Nanobody design against an HTH gntR-type domain-containing protein

The target was an HTH gntR-type domain-containing protein from Bacillota.

Target sequence: MLAFDSFRMEEGVPIYLQIMRFVERSIAAGTARDQEELPSRRTLSAMLGVNPNTVQKAYRLLEEEGLMESRSGAKSVLTLDERKVRDVRTKLLEGEIAVLVAALKETGSSKEEALELVARLWDREGGEL

Starting nanobody, numbered sequentially along the chain: QLQLVETGGGLVKPGGSLRLSCVVSGFKVEYSAMAWVRQAPGKELEWVSSILAAFGYTYYEDSVKGRFTISTDNAKNTLYLQMSSLKPEDTAVYYCARVGYYFFYFPFSIDHWGQGTQVTVSS

A model of the two together, with the target as the first chain:
């Protein structure tokens, strides 16, 4: 069963999107696997202190993206393959990069300057900046 | 200081139209990821629409797709939501928001929002 122990609630962001974000980041990191069961709406609602309908909305959106299936007996399981995991990872990265690129354009940075900065930071190790 | 000020809410009948405006100061909407979110009475926040104007990206929640249009006027530093074919379930306080992080079309983080404008759709 997918664990939500590391989930951290943020104020001012729709809670169902935070649940989706957590699941999709877990998929991208490889900690959530194909056929893994999600907590029931009631269980996750109790764990997070949120309305069961909020959990249901998050699960419906994940199902609409093809990342999970509802089964008989109110079970919800992840339905993943290598393509889906790559697609989730790519979309997460694209979202982060698009916001960064927009901010760089605001500062007047060129594509060449931005790529050089990325290359320099990529080669740093040990978390030092 | 960063400010987002929403206007244009009001009472409309089902099938009616409204245009919400969000005047922004302290940052450029053109180079920011922006969103509209809403909260109905007694309900949790829901995402409505997002825009990243620098890329020409717009996204809509399924229930508003085809009825709502998000846009910016970069010269006025203003975000808009044109709403048409309004339904009673669209009744909510609508907030203009700056998005810190997207996934696909969802605002996964919001770092600034305004005080909201009330939209009421009733007979």
């Amino acid at each position: 069963m997918l664990a939500f122990d590391s989930f951290r609630m943020e104020e001012g962001v729709p809670i169902y999107l935070q649940i989706m974000r957590f699941v999709e980041r877990s998929i991208a990191a490889g900690t959530a696997r194909d056929q893994e069961e999600l907590p029931s709406r009631r269980t996750l609602s109790a764990m997070l202190g949120v309305n069961p309908n909020t959990v249901q909305k998050a699960y419906r959106l994940l199902e609409e993206e093809g990342l999970m299936e509802s089964r008989s007996g109110a079970k919800s399981v992840l339905t993943l393959d290598e393509r889906k995991v790559r697609d989730v990872r790519t979309k997460l990265l694209e979202g982060e990069i698009a916001v960064l690129v927009a901010a760089l354009k605001e500062t007047g940075s060129s594509k060449e300057e931005a790529l050089e900065l990325v290359a320099r930071l990529w080669d740093r190790e040990g978390g030092e900046l | 200081q960063l400010q987002l000020v929403e206007t244009g809410g009001g009472l409309v009948k089902p099938g009616g139209s409204l245009r919400l405006s969000c005047v922004v100061s302290g940052f450029k909407v053109e180079y920011s990821a922006m969103a509209w979110v809403r909260q109905a009475p007694g309900k949790e926040l829901e995402w409505v629409s997002s825009i990243l104007a620098a890329f020409g990206y717009t996204y809509y929640e399924d229930s508003v797709k085809g009825r709502f249009t998000i846009s910016t006027d970069n010269a006025k530093n203003t975000l808009y939501l044109q709403m048409s074919s309004l339904k009673p379930e669209d009744t909510a306080v609508y907030y203009c928001a700056r998005v810190g992080y997207y996934f696909f079309y969802f605002p996964f983080s919001i770092d600034h929002w305004g005080q909201g404008t009330q939209v009421t759709v009733s007979s």

All structures and binding effects described here were computed, and none was measured.

In round 1, the replacement F104→G in the binder's CDR3 was predicted to strengthen binding. The phenylalanine had rested against target K91, which the glycine only grazed. Nearby, binder Y101 traded its hydrogen bond with target E96 for one with R25, and binder F108 gained contact with target M20. Removing the ring may have let the loop settle more favorably. This design became the parent.

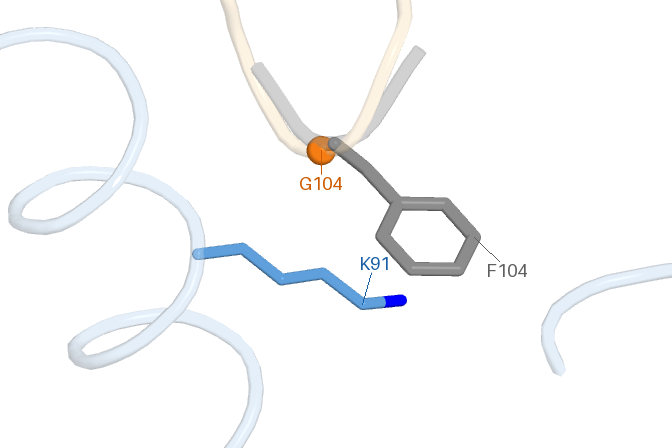
F104→G beside target K91, with the old side chain in gray, the new residue in orange and the target in blue. Dashes in these pictures mark polar contacts in a single prediction; the text counts only contacts that most of the models share.

Round 2 combined Y102→L and F106→N in CDR3, and computed binding went down. The leucine lay against target G95 and V99, where the tyrosine had only brushed L92, G95 and E96. The asparagine kept the phenylalanine's contact with target L17 but lost M20. Binder F108 also left target M20, and binder Y101 left target E96. A small polar amide probably suited the nonpolar L17 and M20 poorly, although neither replacement was tried alone. The parent was kept.

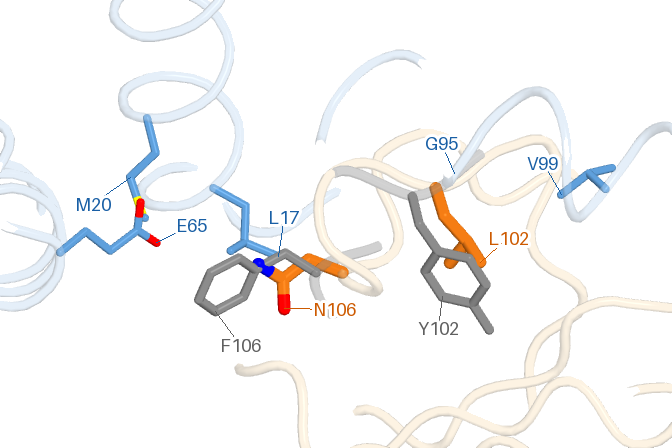
Y102→L and F106→N with target L17, M20, E65, G95 and V99.

Round 3 paired Y101→Q with F103→Y, both in CDR3, for a predicted gain. The glutamine kept the hydrogen bond to target R25 and added others to E96 and the backbone of L92. Binder Y103 stayed against target E24, V88, K91 and L92, also reached M20 and E65, and formed hydrogen bonds with E24 and E65. Tyrosine's hydroxyl can engage carboxylates while its ring covers nonpolar surface, which plausibly suited this mixed site. The gain could not be assigned to either replacement, and both were carried forward.

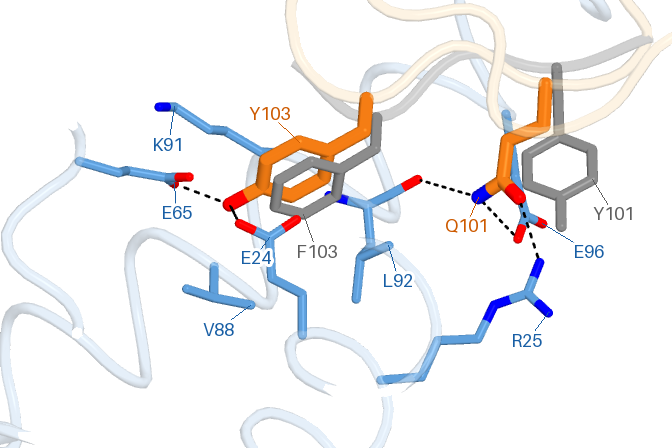
Y101→Q and F103→Y with target E24, R25, E65, V88, K91, L92 and E96.

With Y103→R and F106→I, the round 4 design was expected to be a much weaker binder. The arginine formed salt bridges with target E24 and E65, but it brought a positive charge close to K91 and, of the tyrosine's packing partners, kept only L92. In the parent, F106 lay against target L17, M20 and L61, whereas isoleucine reached only L17. The salt bridges apparently could not make up for the repulsion and lost packing. Neither replacement was kept.

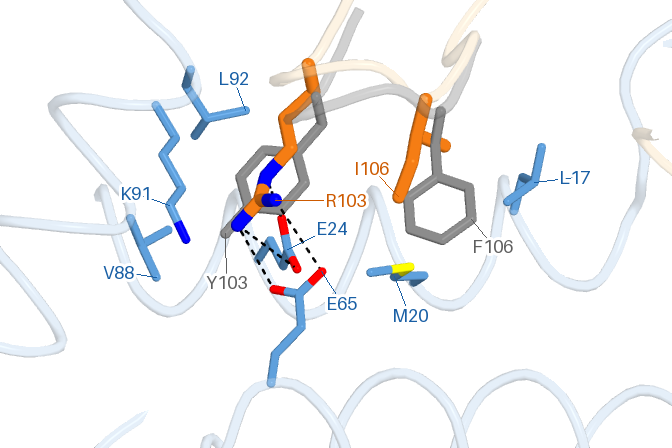
Y103→R and F106→I with target L17, M20, E24, E65, K91 and L92.

In round 5, P107→E in CDR3 gave a large predicted loss. The proline had sat against target L17, but the variant could not be placed reliably, so its contacts offered no explanation. A charge beside leucine or the loss of proline's backbone constraint may have been responsible. P107 was retained.

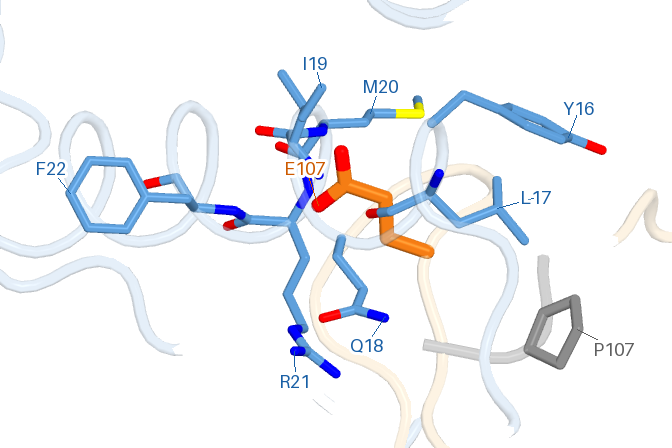
P107→E, with the variant laid onto the parent's pose, beside target residues Y16 through F22.

Computed binding fell sharply with S109→G, the CDR3 replacement in round 6. The serine had made only glancing contact with target V13 and R21, and the glycine with V13, so the direct contacts explained little. Elsewhere, binder Q101 switched a hydrogen bond from target R25 to R21, binder Y103 left target E65 and met R21, and binder Y102 settled against target G95. The serine may have helped hold the loop in shape. The parent was unchanged.

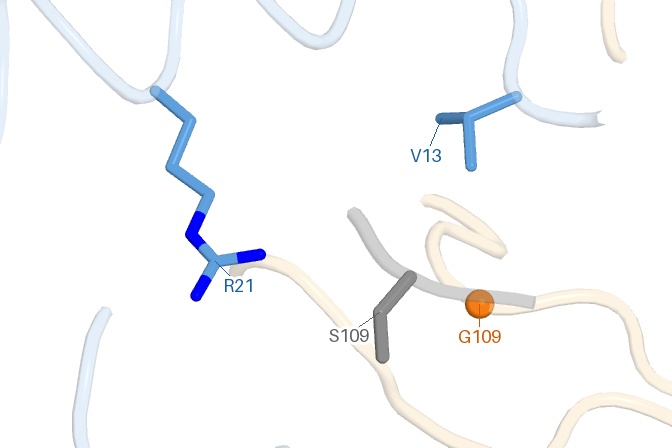
S109→G near target V13 and R21.

Round 7 tried Y103→Q, which was predicted to weaken binding greatly. The tyrosine had contacted target M20, E24, E65, V88, K91 and L92, with hydrogen bonds to both glutamates. The variant's position on the target was too uncertain for a comparison. Glutamine can form hydrogen bonds, but it presumably could not replace the ring's broad surface. Y103 stayed.

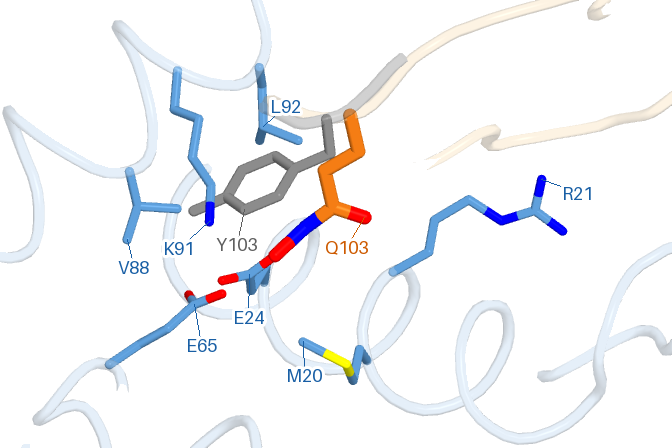
Y103→Q with target M20, R21, E24, E65, V88, K91 and L92.

Round 8 introduced A54→V in CDR2, and computed binding went up. The alanine had scarcely reached target K105, while the valine fitted against both A102 and K105. Its extra methyl groups probably filled space along this target helix, where alanine and the hydrocarbon stretch of lysine offer nonpolar surface. V54 joined Q101, Y103 and G104 in the new parent.

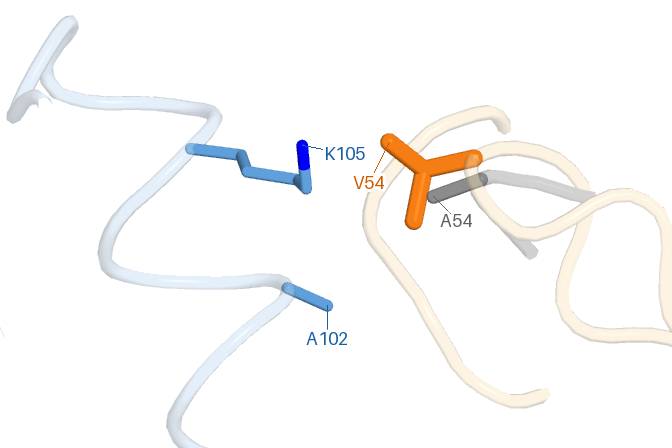
A54→V beside target A102 and K105.

In round 9, Q101→G and Y102→F together produced a large predicted loss. The glycine gave up the glutamine's hydrogen bonds to target R25 and E96 and only skimmed V99. The phenylalanine, like the tyrosine before it, touched the target lightly around K91 and G95. Binder Y103 lost target M20 and its hydrogen bond to E65, and binder E46 lost target Y16. A more flexible backbone at 101 might have disturbed the loop, but the two effects were not separated. Both replacements were dropped.

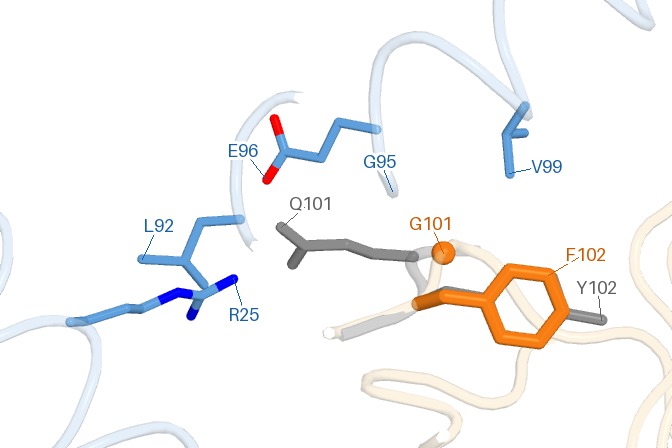
Q101→G and Y102→F with target R25, L92, G95, E96 and V99.

Round 10 tested Y103→R alone, and the result was expected to be a weaker binder. The arginine again formed salt bridges with target E24 and E65 while lying near the like-charged K91. It stayed against target K91 and L92 but no longer covered M20 or V88. Matching the glutamates' charge thus seemed less useful than the fit of tyrosine. The loss was milder than in round 4, hinting that F106→I had carried its own cost, though the parents differed. The tyrosine was kept.

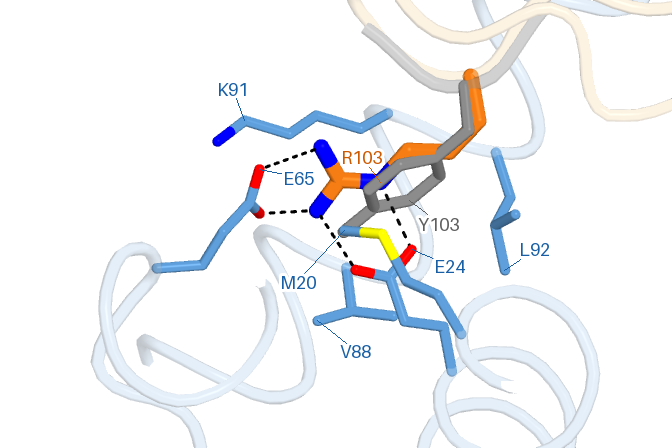
Y103→R with target M20, E24, E65, V88, K91 and L92.

The CDR3 replacement F108→V, in round 11, was predicted to weaken binding substantially. The backbone hydrogen bond and packing with target R21 survived, but the valine did not reach M20 or L92. Binder Y103 also lost target M20 and its hydrogen bond to E65, and binder E46 came away from target Y16. The phenyl ring appeared both to span nonpolar target residues and to support the neighboring contacts. The parent stood.

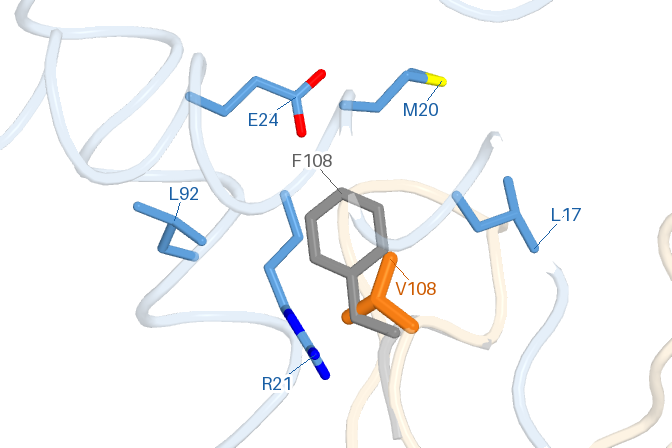
F108→V with target L17, M20, R21, E24 and L92.

Round 12 combined Y103→E with F108→Q, and computed binding dropped steeply. The glutamate formed a salt bridge with target R25 and touched R21 and L92, but it sat near the negatively charged E96 and lacked most of the tyrosine's contacts. The glutamine hydrogen-bonded to target R21 without covering M20 or L92. Binder Q101 also lost its hold on target R25 and E96. New polar interactions seemed a poor exchange for the two rings, and neither replacement was adopted.

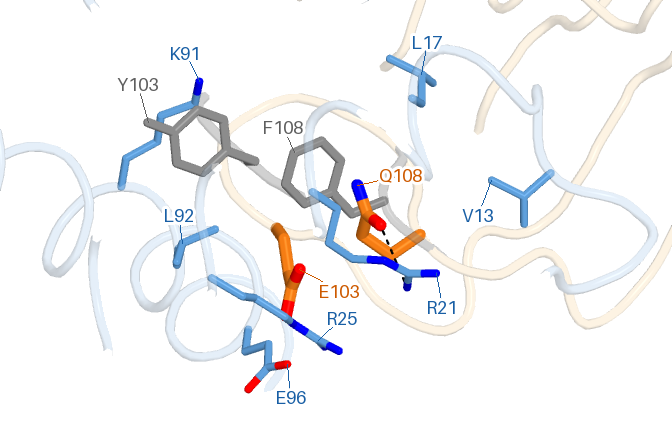
Y103→E and F108→Q with target L17, R21, R25, K91, L92 and E96.

In round 13, Y102→G brought a large predicted loss. Its own contacts did not account for this, since the tyrosine had only grazed target K91 and G95, and the glycine only E96. Elsewhere, binder W47 gained target L17, but binder E46, Q101 and Y103 lost contacts with target Y16, R25 and M20, respectively. Like S109, Y102 may have mattered mainly for loop shape, and it was retained.

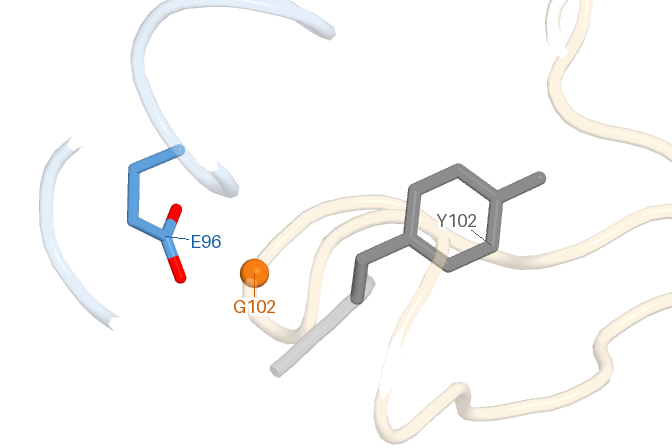
Y102→G near target E96, with the parent laid onto the variant's pose.

Round 14 tried Q101→S, which left computed binding about the same. The serine lacked the glutamine's hydrogen bonds to target R25 and E96 and made only faint contact with G95, E96 and V99. Binder E46 also lost target Y16. These interactions therefore appeared dispensable, suggesting that the loss in round 9 arose from something else, such as glycine's flexibility or the change at 102. The parent kept Q101.

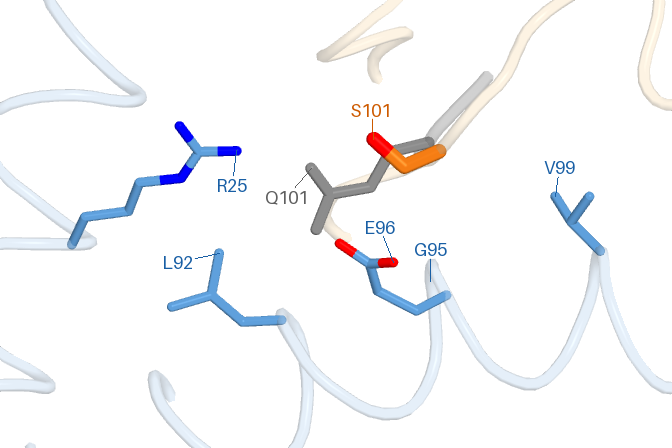
Q101→S with target R25, L92, G95, E96 and V99.

In round 15, P107→L with F108→W was expected to make a far weaker binder. The leucine still met target L17. The tryptophan kept the backbone hydrogen bond to target R21, but lay against L17 in place of M20 and L92. Binder Y102 gained contact with target G95 and binder Y105 a hydrogen bond to target E65, while binder E46, Q101 and Y103 lost packing against target Y16, E96 and M20, respectively. Extra bulk or the missing proline may have reshaped the loop. Neither replacement was kept.

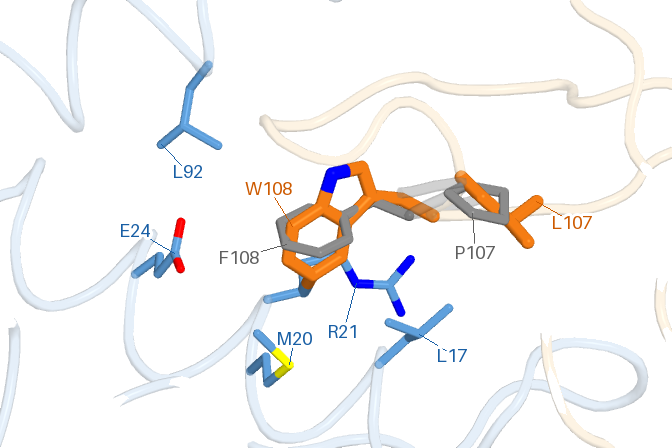
P107→L and F108→W with target L17, M20, R21, E24 and L92.

The best design came from round 8. It carried A54→V, Y101→Q, F103→Y and F104→G and was predicted to bind much more strongly than the starting nanobody, with a confidently modelled interface.

Final sequence: QLQLVETGGGLVKPGGSLRLSCVVSGFKVEYSAMAWVRQAPGKELEWVSSILAVFGYTYYEDSVKGRFTISTDNAKNTLYLQMSSLKPEDTAVYYCARVGQYYGYFPFSIDHWGQGTQVTVSS

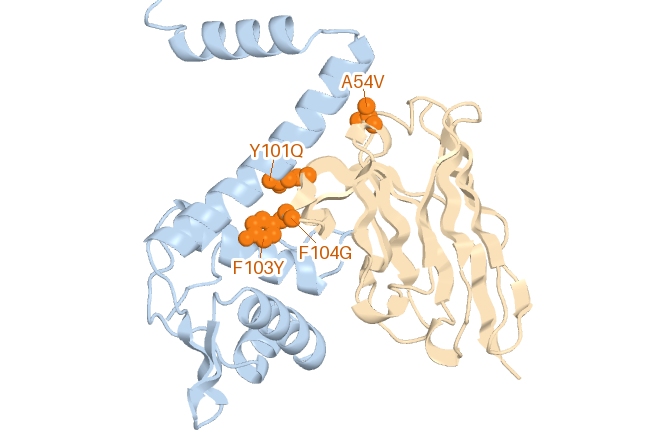
The final complex, with the target in pale blue, the binder in pale orange and the side chains that differ from the start as orange spheres.

Overall, the predictions favored an aromatic CDR3 over the target's nonpolar L17, M20, L61 and L92. Binder position 103 did best with tyrosine, which combined broad packing with a hydrogen bond to target E65, alongside phenylalanines at binder 106 and 108 and proline at 107. In CDR2, valine was preferred to alanine at 54, joining binder Y31, L52 and F55 along the target helix from A98 to E106. Binder framework residues E44 to W47 and W113 also contacted the target but were never varied.

The predictions argued against replacing the rings at binder 103, 106 and 108 with charged, polar or smaller side chains, even where salt bridges formed, though 106 was only changed in pairs. They also disfavored glutamate at 107 and the bulkier pair L107 and W108. Position 101 accepted glutamine or serine. Glycine was favored over phenylalanine at 104 but was costly at 102 and 109, so light contact with the target did not mean that a binder side chain could be removed.